Editing an antibody Fv against the Providencia toxin CcdB

The target was CcdB, the toxin of a type II toxin-antitoxin system from Providencia: MQFIVYEYKRASHYKMFVDVQSDIVDTPGRRMVIPLIESHKLSEKVSHSLFPVVNINGNDYRVMTTELTSVAETVMGDISADIIADTDSIKNAINLMFWGV

The starting Fv was: VH: EVQLQESGPSLVKPSQTLSLTCSVTGDSVTRGEWSWIRKFPGNKLEYMGYIGSGGFLNYHPSLKSRISITRDTSKNQYYLQLNSVTTEDTATYYCARLRGGYWGQGTSVTVSS VL: DIVLTQSPATLSVTPGDSVSLSCRASQSIRQYLHWYQQKSHESPRLLIKYAKRLNSGIPSRFSGSGSGTDFTLSINSVETEDFGMYFCQQMNKPPYTFGGGTKLEIK

Here is the predicted structure of the unmutated complex.
Amino acid sequence: MQFIVYEYKRASHYKMFVDVQSDIVDTPGRRMVIPLIESHKLSEKVSHSLFPVVNINGNDYRVMTTELTSVAETVMGDISADIIADTDSIKNAINLMFWGV
Amino acid sequence: EVQLQESGPSLVKPSQTLSLTCSVTGDSVTRGEWSWIRKFPGNKLEYMGYIGSGGFLNYHPSLKSRISITRDTSKNQYYLQLNSVTTEDTATYYCARLRGGYWGQGTSVTVSS
Amino acid sequence: DIVLTQSPATLSVTPGDSVSLSCRASQSIRQYLHWYQQKSHESPRLLIKYAKRLNSGIPSRFSGSGSGTDFTLSINSVETEDFGMYFCQQMNKPPYTFGGGTKLEIK
């Protein structure tokens, strides 16, 4: 589901990822996602426009927009958060990455 | 905070069209899925349908021939029309944004001669 | 349609008791189950989202568990304000569906 945060079901370099694929776009067995990293692991000098901050269960994470990828639904684990409130910042970061606007 | 409020008639005659309005504050009706749900006598809840991003519509298959959900983005409102009502359409009608669990207070509608 | 079956239909308890309510889906809904409370003449109140996540402002005596087809709402030490109707609702796919409800009433 778009803007739901999942844990990886298997070992991964990232703890969590956010689903960014529209729910009306059907790609059986796969979803387009962006991994999340703890905010403290990145310099504050790293662009907040391209790598937005989202709060998940009281902790800040960076949306690693340039790491956008496809994953199999079988690796999508437990739901950690619903970050639909961050829709605009994540969409703006994706638009910046692909279109420069 | 997202808030929803239903308005419309409390009494409708059989064979007429039930028309309800949902007024929304705290978010735009252009984002997400905006639903209509009804509760029958006997505490049975039924999802009726939604209007979503880009105006995408989803209707419960049992209502598809009679239901219309529309919106007015300038007023931040969305609407229910249910055609050809019978006494079986007597219920409390709710507007809701189910993602996040935001509901209006509900409006009671009786279909009676 | 995805059918949600709630059991029991009625629970009669004394304040301070702990209870569990069941919701079973006719097919997998993964984690996309919500629990609502509805008191007489009130709108549904979201308690638990996505099977086990406590909604903001809901007391910690409420908890949810399960995935796939079998789900449980637990209330530790029922308070007098907890009496009313409880519904499960699936958000896995439209048409979204509700369970028939469990009535929690004072013994």

The site centered on the target's N-terminus (M1 to Y6) and a loop and strand spanning G77 to I84, with helical D88 nearby. In the starting model, heavy-chain R99 lay against target M1, I4 and I84, hydrogen-bonded to the Q2 backbone and formed a salt bridge with D82. Light-chain Q31, Y32, Y50 and R53 gathered around target I79, while heavy-chain R31 and F56 reached target D88 and I24, respectively.

Residues are numbered sequentially along each chain, not by an antibody scheme. All structures and outcomes here were computed, and none was confirmed by experiment.

Trial 1. The edit was R to K at heavy-chain position 31, and the variant was predicted to bind about as well as the parent, meaning the best design so far. Both side chains formed a salt bridge with target D88, so either positive group seemed to serve. The parent kept its arginine.

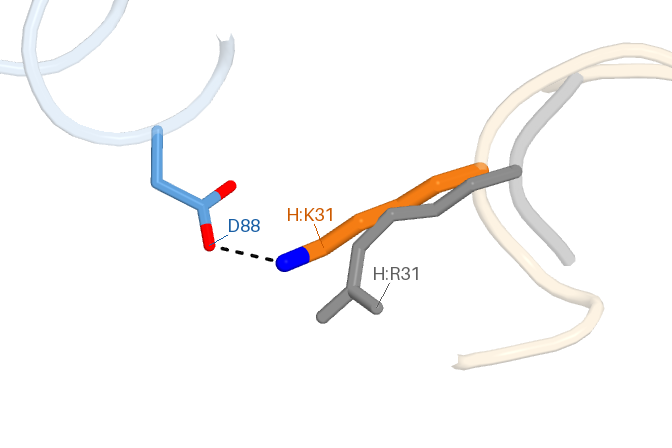
Heavy-chain R to K at position 31 is shown with the old side chain in gray, the new one in orange and target D88 in blue. Dashes in these pictures mark polar contacts in a single prediction; the description keeps to bonds found in a majority of the models.

Trial 2. With Y to F at light-chain position 32, the design was expected to come out ahead of the parent. Tyrosine had rested against target M1 and I79 and hydrogen-bonded to Y6. Phenylalanine kept the nonpolar contacts and gave up the bond. A plausible reading was that the hydroxyl cost more to strip of water in this greasy spot than its bond repaid. The edit was carried forward.

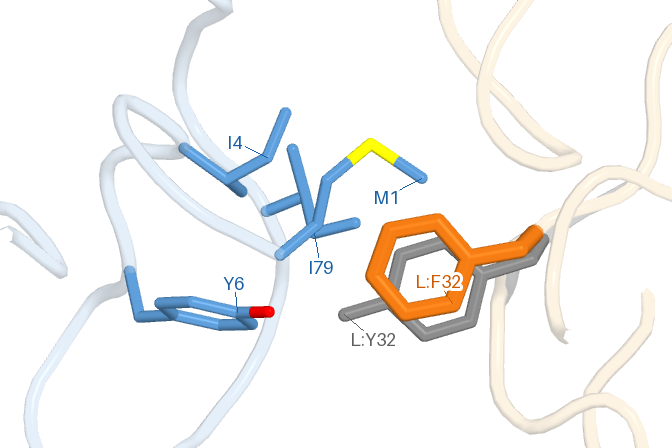
Light-chain Y to F at position 32 is shown with target M1, I4, Y6 and I79.

Trial 3. For E to Y at heavy-chain position 33, predicted affinity fell below the parent's. Glutamate had made no lasting contact with the target, and tyrosine only grazed target D23. The contacts did not explain the loss, and the edit was dropped.

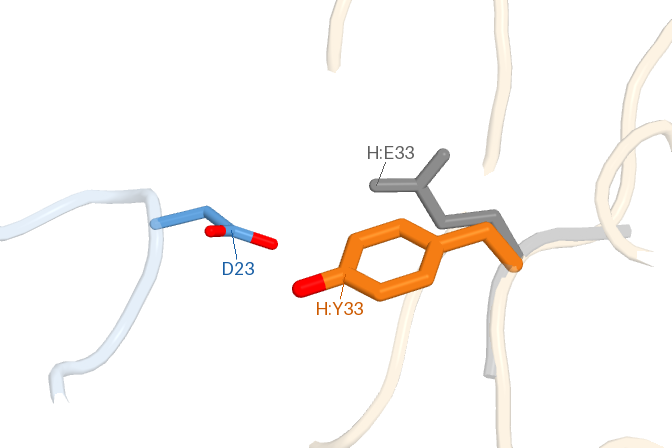
Heavy-chain E to Y at position 33 is shown with target D23.

Trial 4. The edit was G to N at heavy-chain position 32, and computed affinity came out even with the parent's. Glycine had no stable contact, whereas asparagine leaned on target I84. A polar amide is an indifferent partner for a hydrocarbon side chain, which may be why the added contact brought no clear gain. Glycine stayed.

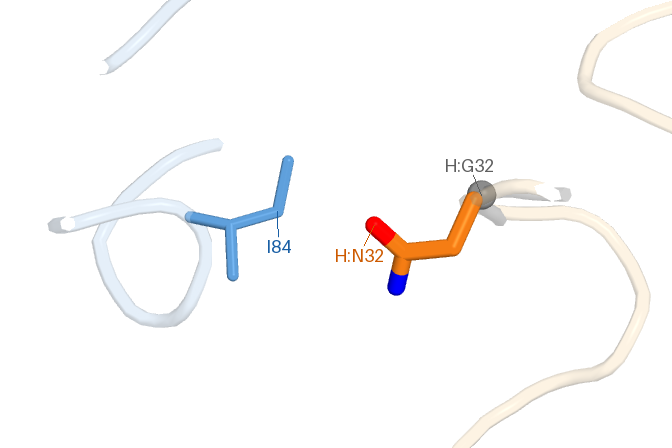
Heavy-chain G to N at position 32 is shown with target I84.

Trial 5. After F to L at light-chain position 32, the binder was predicted to hold the target more loosely than the parent did. Phenylalanine had spanned target M1 and I79, but leucine reached only M1. Light-chain R53 also stopped packing against target S80. Taken with the tyrosine result, this suggested that the position needed the breadth of a ring as well as a nonpolar surface. Phenylalanine was retained.

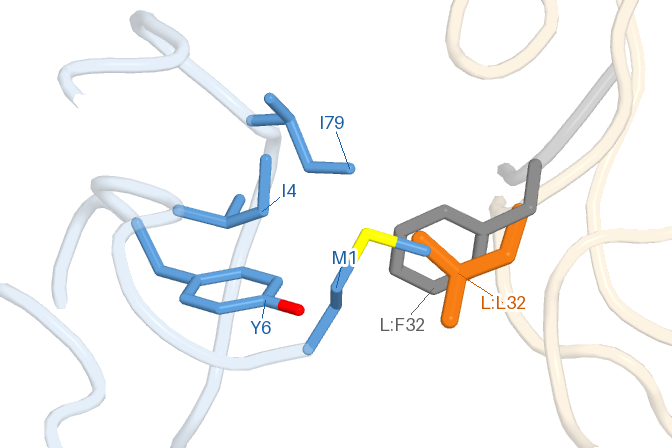
Light-chain F to L at position 32 is shown with target M1, I4, Y6 and I79.

Trial 6. With R to L at light-chain position 53, the binder appeared in the model to bind more tightly than the parent. Arginine had hydrogen-bonded to target N57 and the S80 backbone while lying against I79 and S80. Leucine kept only the packing with S80, so the contacts alone did not account for the gain. Possibly arginine's bonds had not covered the cost of desolvating and ordering a long, charged side chain. Leucine joined light-chain F32 in the new parent.

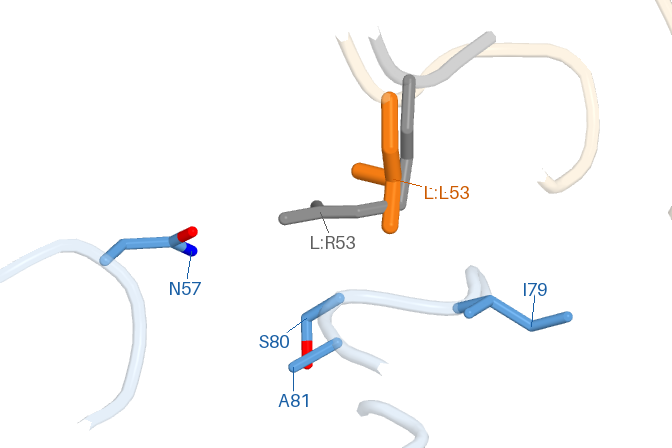
Light-chain R to L at position 53 is shown with target N57, I79, S80 and A81.

Trial 7. The variant with F to Y at heavy-chain position 56 was predicted to be about as effective a binder as the parent. Although phenylalanine had met target I24 in the starting model, it had no persistent contact in this parent, and neither did tyrosine. The hydroxyl apparently had nothing to engage, and the edit was not kept.

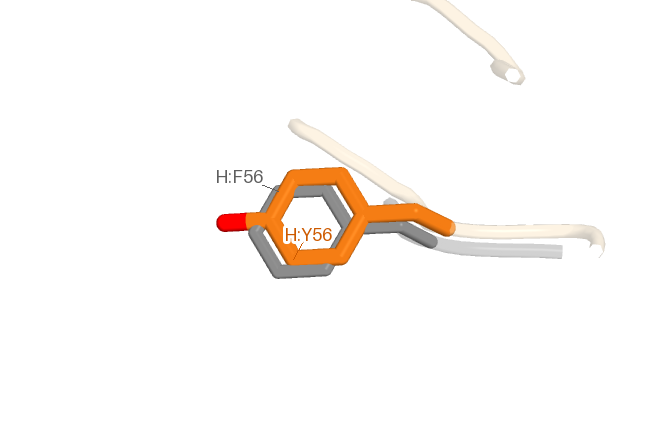
Heavy-chain F to Y at position 56 is shown with no target residue near enough to draw.

Trial 8. G to N at heavy-chain position 32 was tried again, now alongside light-chain L53, and was expected to come out level with the parent. Asparagine just brushed target I84, where glycine had made no firm contact. The salt bridge from heavy-chain R31 to target D88, missing in this parent, returned without evident benefit. Glycine again stayed.

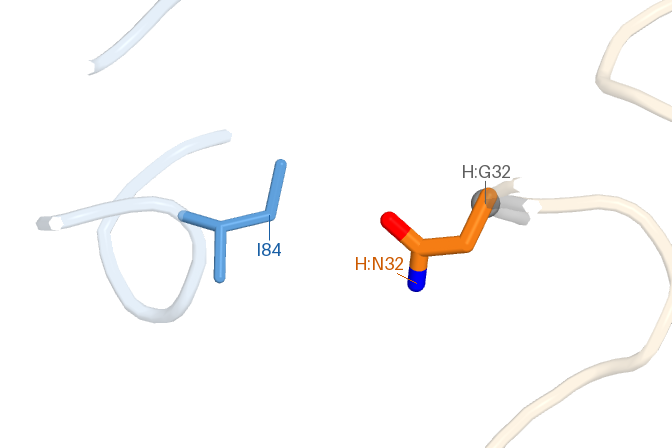
Heavy-chain G to N at position 32 is shown beside target I84.

Trial 9. For Q to K at light-chain position 31, modelled affinity was lower than the parent's. Glutamine had hydrogen-bonded to the backbone of target G77 and I79 and nestled against D78 and I79. Lysine preserved the packing but lost those bonds, and a new contact between light-chain K52 and target D78 did not compensate. An amide can both donate and accept hydrogen bonds, which probably suited this loop better than lysine's donor-only tip. Glutamine remained.

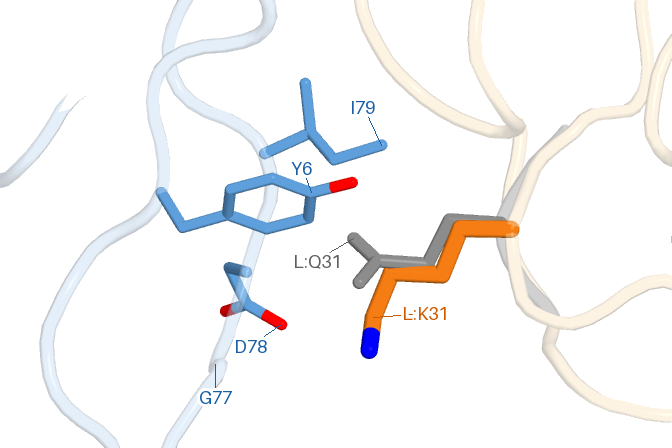
Light-chain Q to K at position 31 is shown with target Y6, G77, D78 and I79.

Trial 10. The edit was G to Q at heavy-chain position 52, and predicted affinity, set against the parent's, came out even. Neither residue engaged the target consistently, so the larger side chain seemed tolerated but idle. The parent was unchanged.

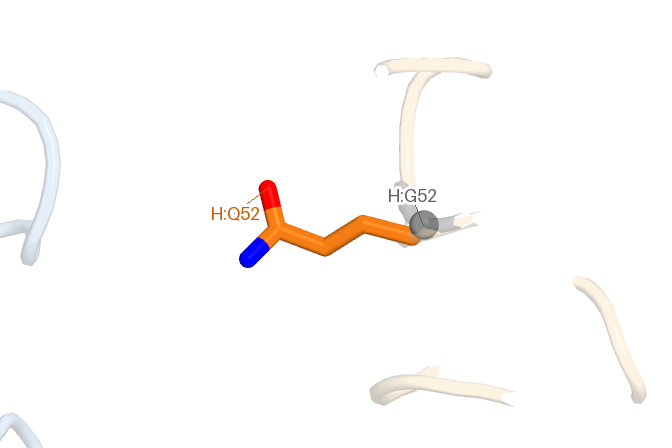
Heavy-chain G to Q at position 52 is shown with no target residue within drawing range.

Trial 11. After L to A at light-chain position 53, the binder's predicted grip was looser than the parent's. Leucine had rested on target S80, while alanine made no dependable contact, presumably because a methyl group was too short. Heavy-chain R31 regained its salt bridge with target D88, but that did not rescue the variant. Simply removing arginine therefore seemed not to be the whole of leucine's advantage, and leucine stayed.

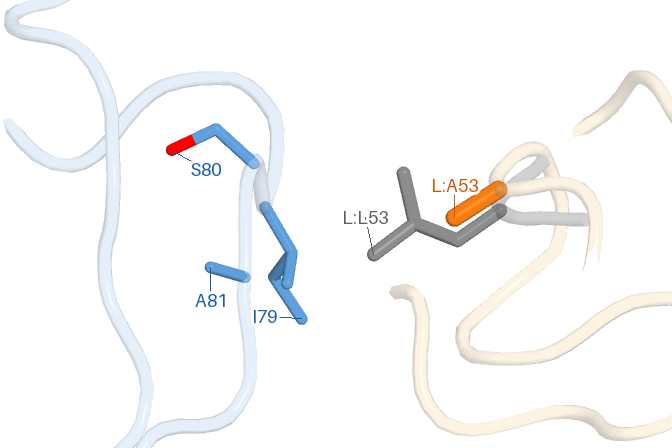
Light-chain L to A at position 53 is shown with target I79, S80 and A81.

Trial 12. With L to Y at light-chain position 53, the modelled binder appeared to bind less tightly than the parent. Tyrosine kept leucine's contact with target S80 and added packing on I79 and a hydrogen bond to its backbone. Heavy-chain F56 also picked up target I24, and light-chain F32 picked up target I4. However, light-chain Q31 lost its bond to the target G77 backbone. The bulky ring may have shifted the interface, trading a valuable bond for less useful contacts. The edit was discarded.

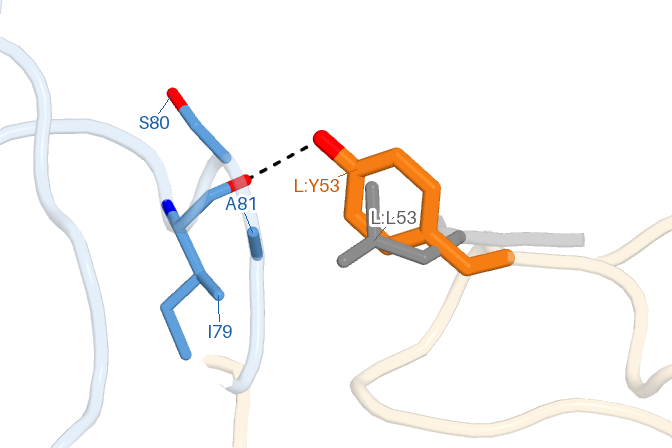
Light-chain L to Y at position 53 is shown with target I79, S80 and A81.

Trial 13. R to K at heavy-chain position 31, repeated on the current parent, gave a variant predicted to bind about equally well. Arginine now only skimmed target D88, whereas lysine formed a salt bridge with it. That pairing again seemed worth little, perhaps because water competed for the charges. Arginine was left in place.

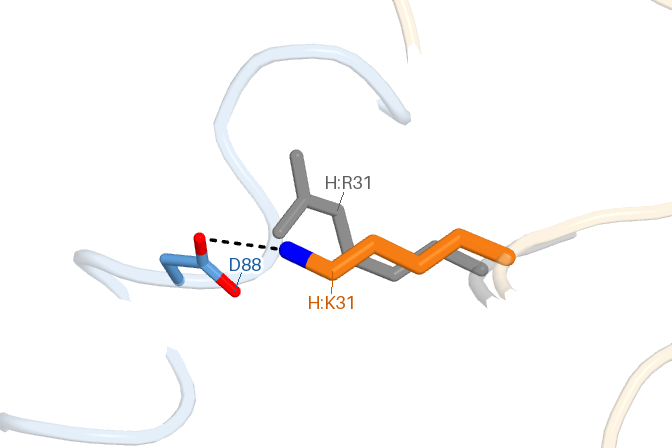
Heavy-chain R to K at position 31 is shown beside target D88.

Trial 14. With Q to F at light-chain position 31, the design was expected to come out behind the parent. Phenylalanine still lay against target D78 and I79, but it could not reproduce glutamine's bonds to the G77 and I79 backbone. A charged and an aromatic replacement had now lost the same bonds, which pointed to those bonds as glutamine's main contribution. Glutamine was kept.

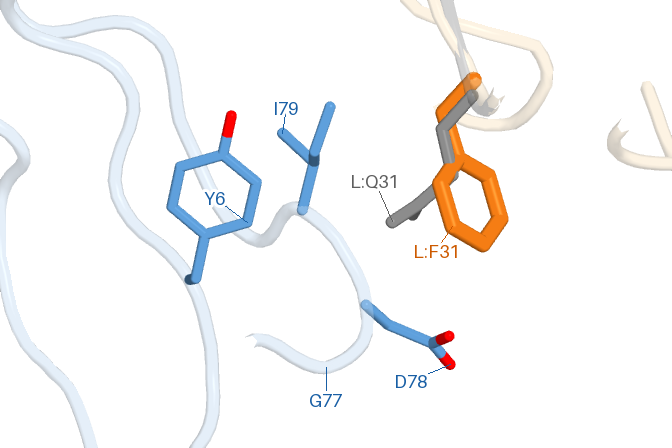
Light-chain Q to F at position 31 is shown with target Y6, G77, D78 and I79.

Trial 15. For M to L at light-chain position 91, computed affinity stayed near the parent's. Each residue made only glancing contact with target M1, so exchanging one nonpolar side chain for another apparently changed little. The edit was not adopted.

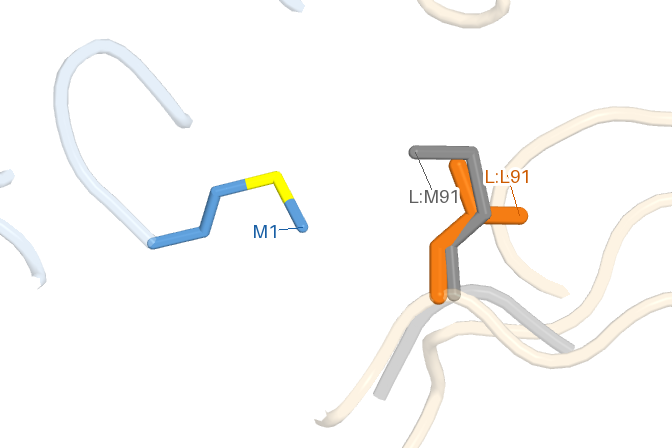
Light-chain M to L at position 91 is shown with target M1.

The best design carried two light-chain edits, Y to F at position 32 and R to L at position 53. It was predicted to bind far better than the start, and its interface was modelled with confidence. Its sequence was: VH: EVQLQESGPSLVKPSQTLSLTCSVTGDSVTRGEWSWIRKFPGNKLEYMGYIGSGGFLNYHPSLKSRISITRDTSKNQYYLQLNSVTTEDTATYYCARLRGGYWGQGTSVTVSS VL: DIVLTQSPATLSVTPGDSVSLSCRASQSIRQFLHWYQQKSHESPRLLIKYAKLLNSGIPSRFSGSGSGTDFTLSINSVETEDFGMYFCQQMNKPPYTFGGGTKLEIK

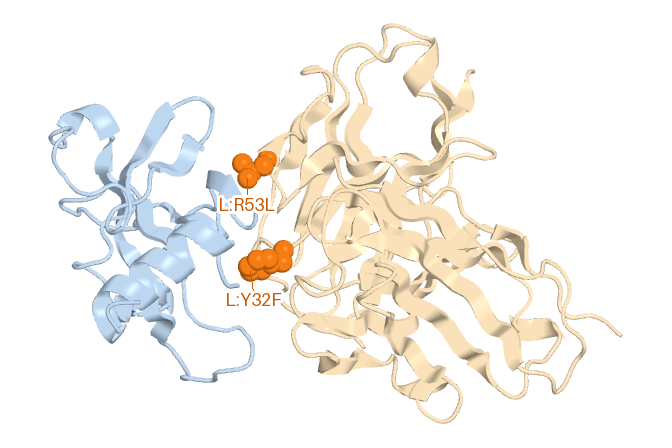
The whole final complex is shown with the target in pale blue, the binder in pale orange and the side chains that differ from the start as orange spheres.

Overall, the predictions favored a light chain fitted around target M1 and the G77 to D82 stretch. They favored glutamine at light-chain position 31 to bond with the loop backbone, phenylalanine at 32 to span target M1 and I79, and a medium-sized nonpolar leucine at 53 against target S80. Light-chain Y50 and heavy-chain R99 both combined nonpolar packing with a polar link to target D82, and light-chain K52 paired with target D78. These three were never edited, so their importance was inferred from contacts alone.

The predictions disfavored lysine or phenylalanine at light-chain 31, tyrosine or leucine at 32, and arginine, alanine or tyrosine at 53, as well as tyrosine at heavy-chain 33. The edits at heavy-chain 31, 32, 52 and 56 and light-chain 91 made little difference. Extra contacts were an unreliable guide on this surface, where the models preferred well-sized nonpolar side chains beside intact hydrogen bonds to the target's G77 to I79 loop.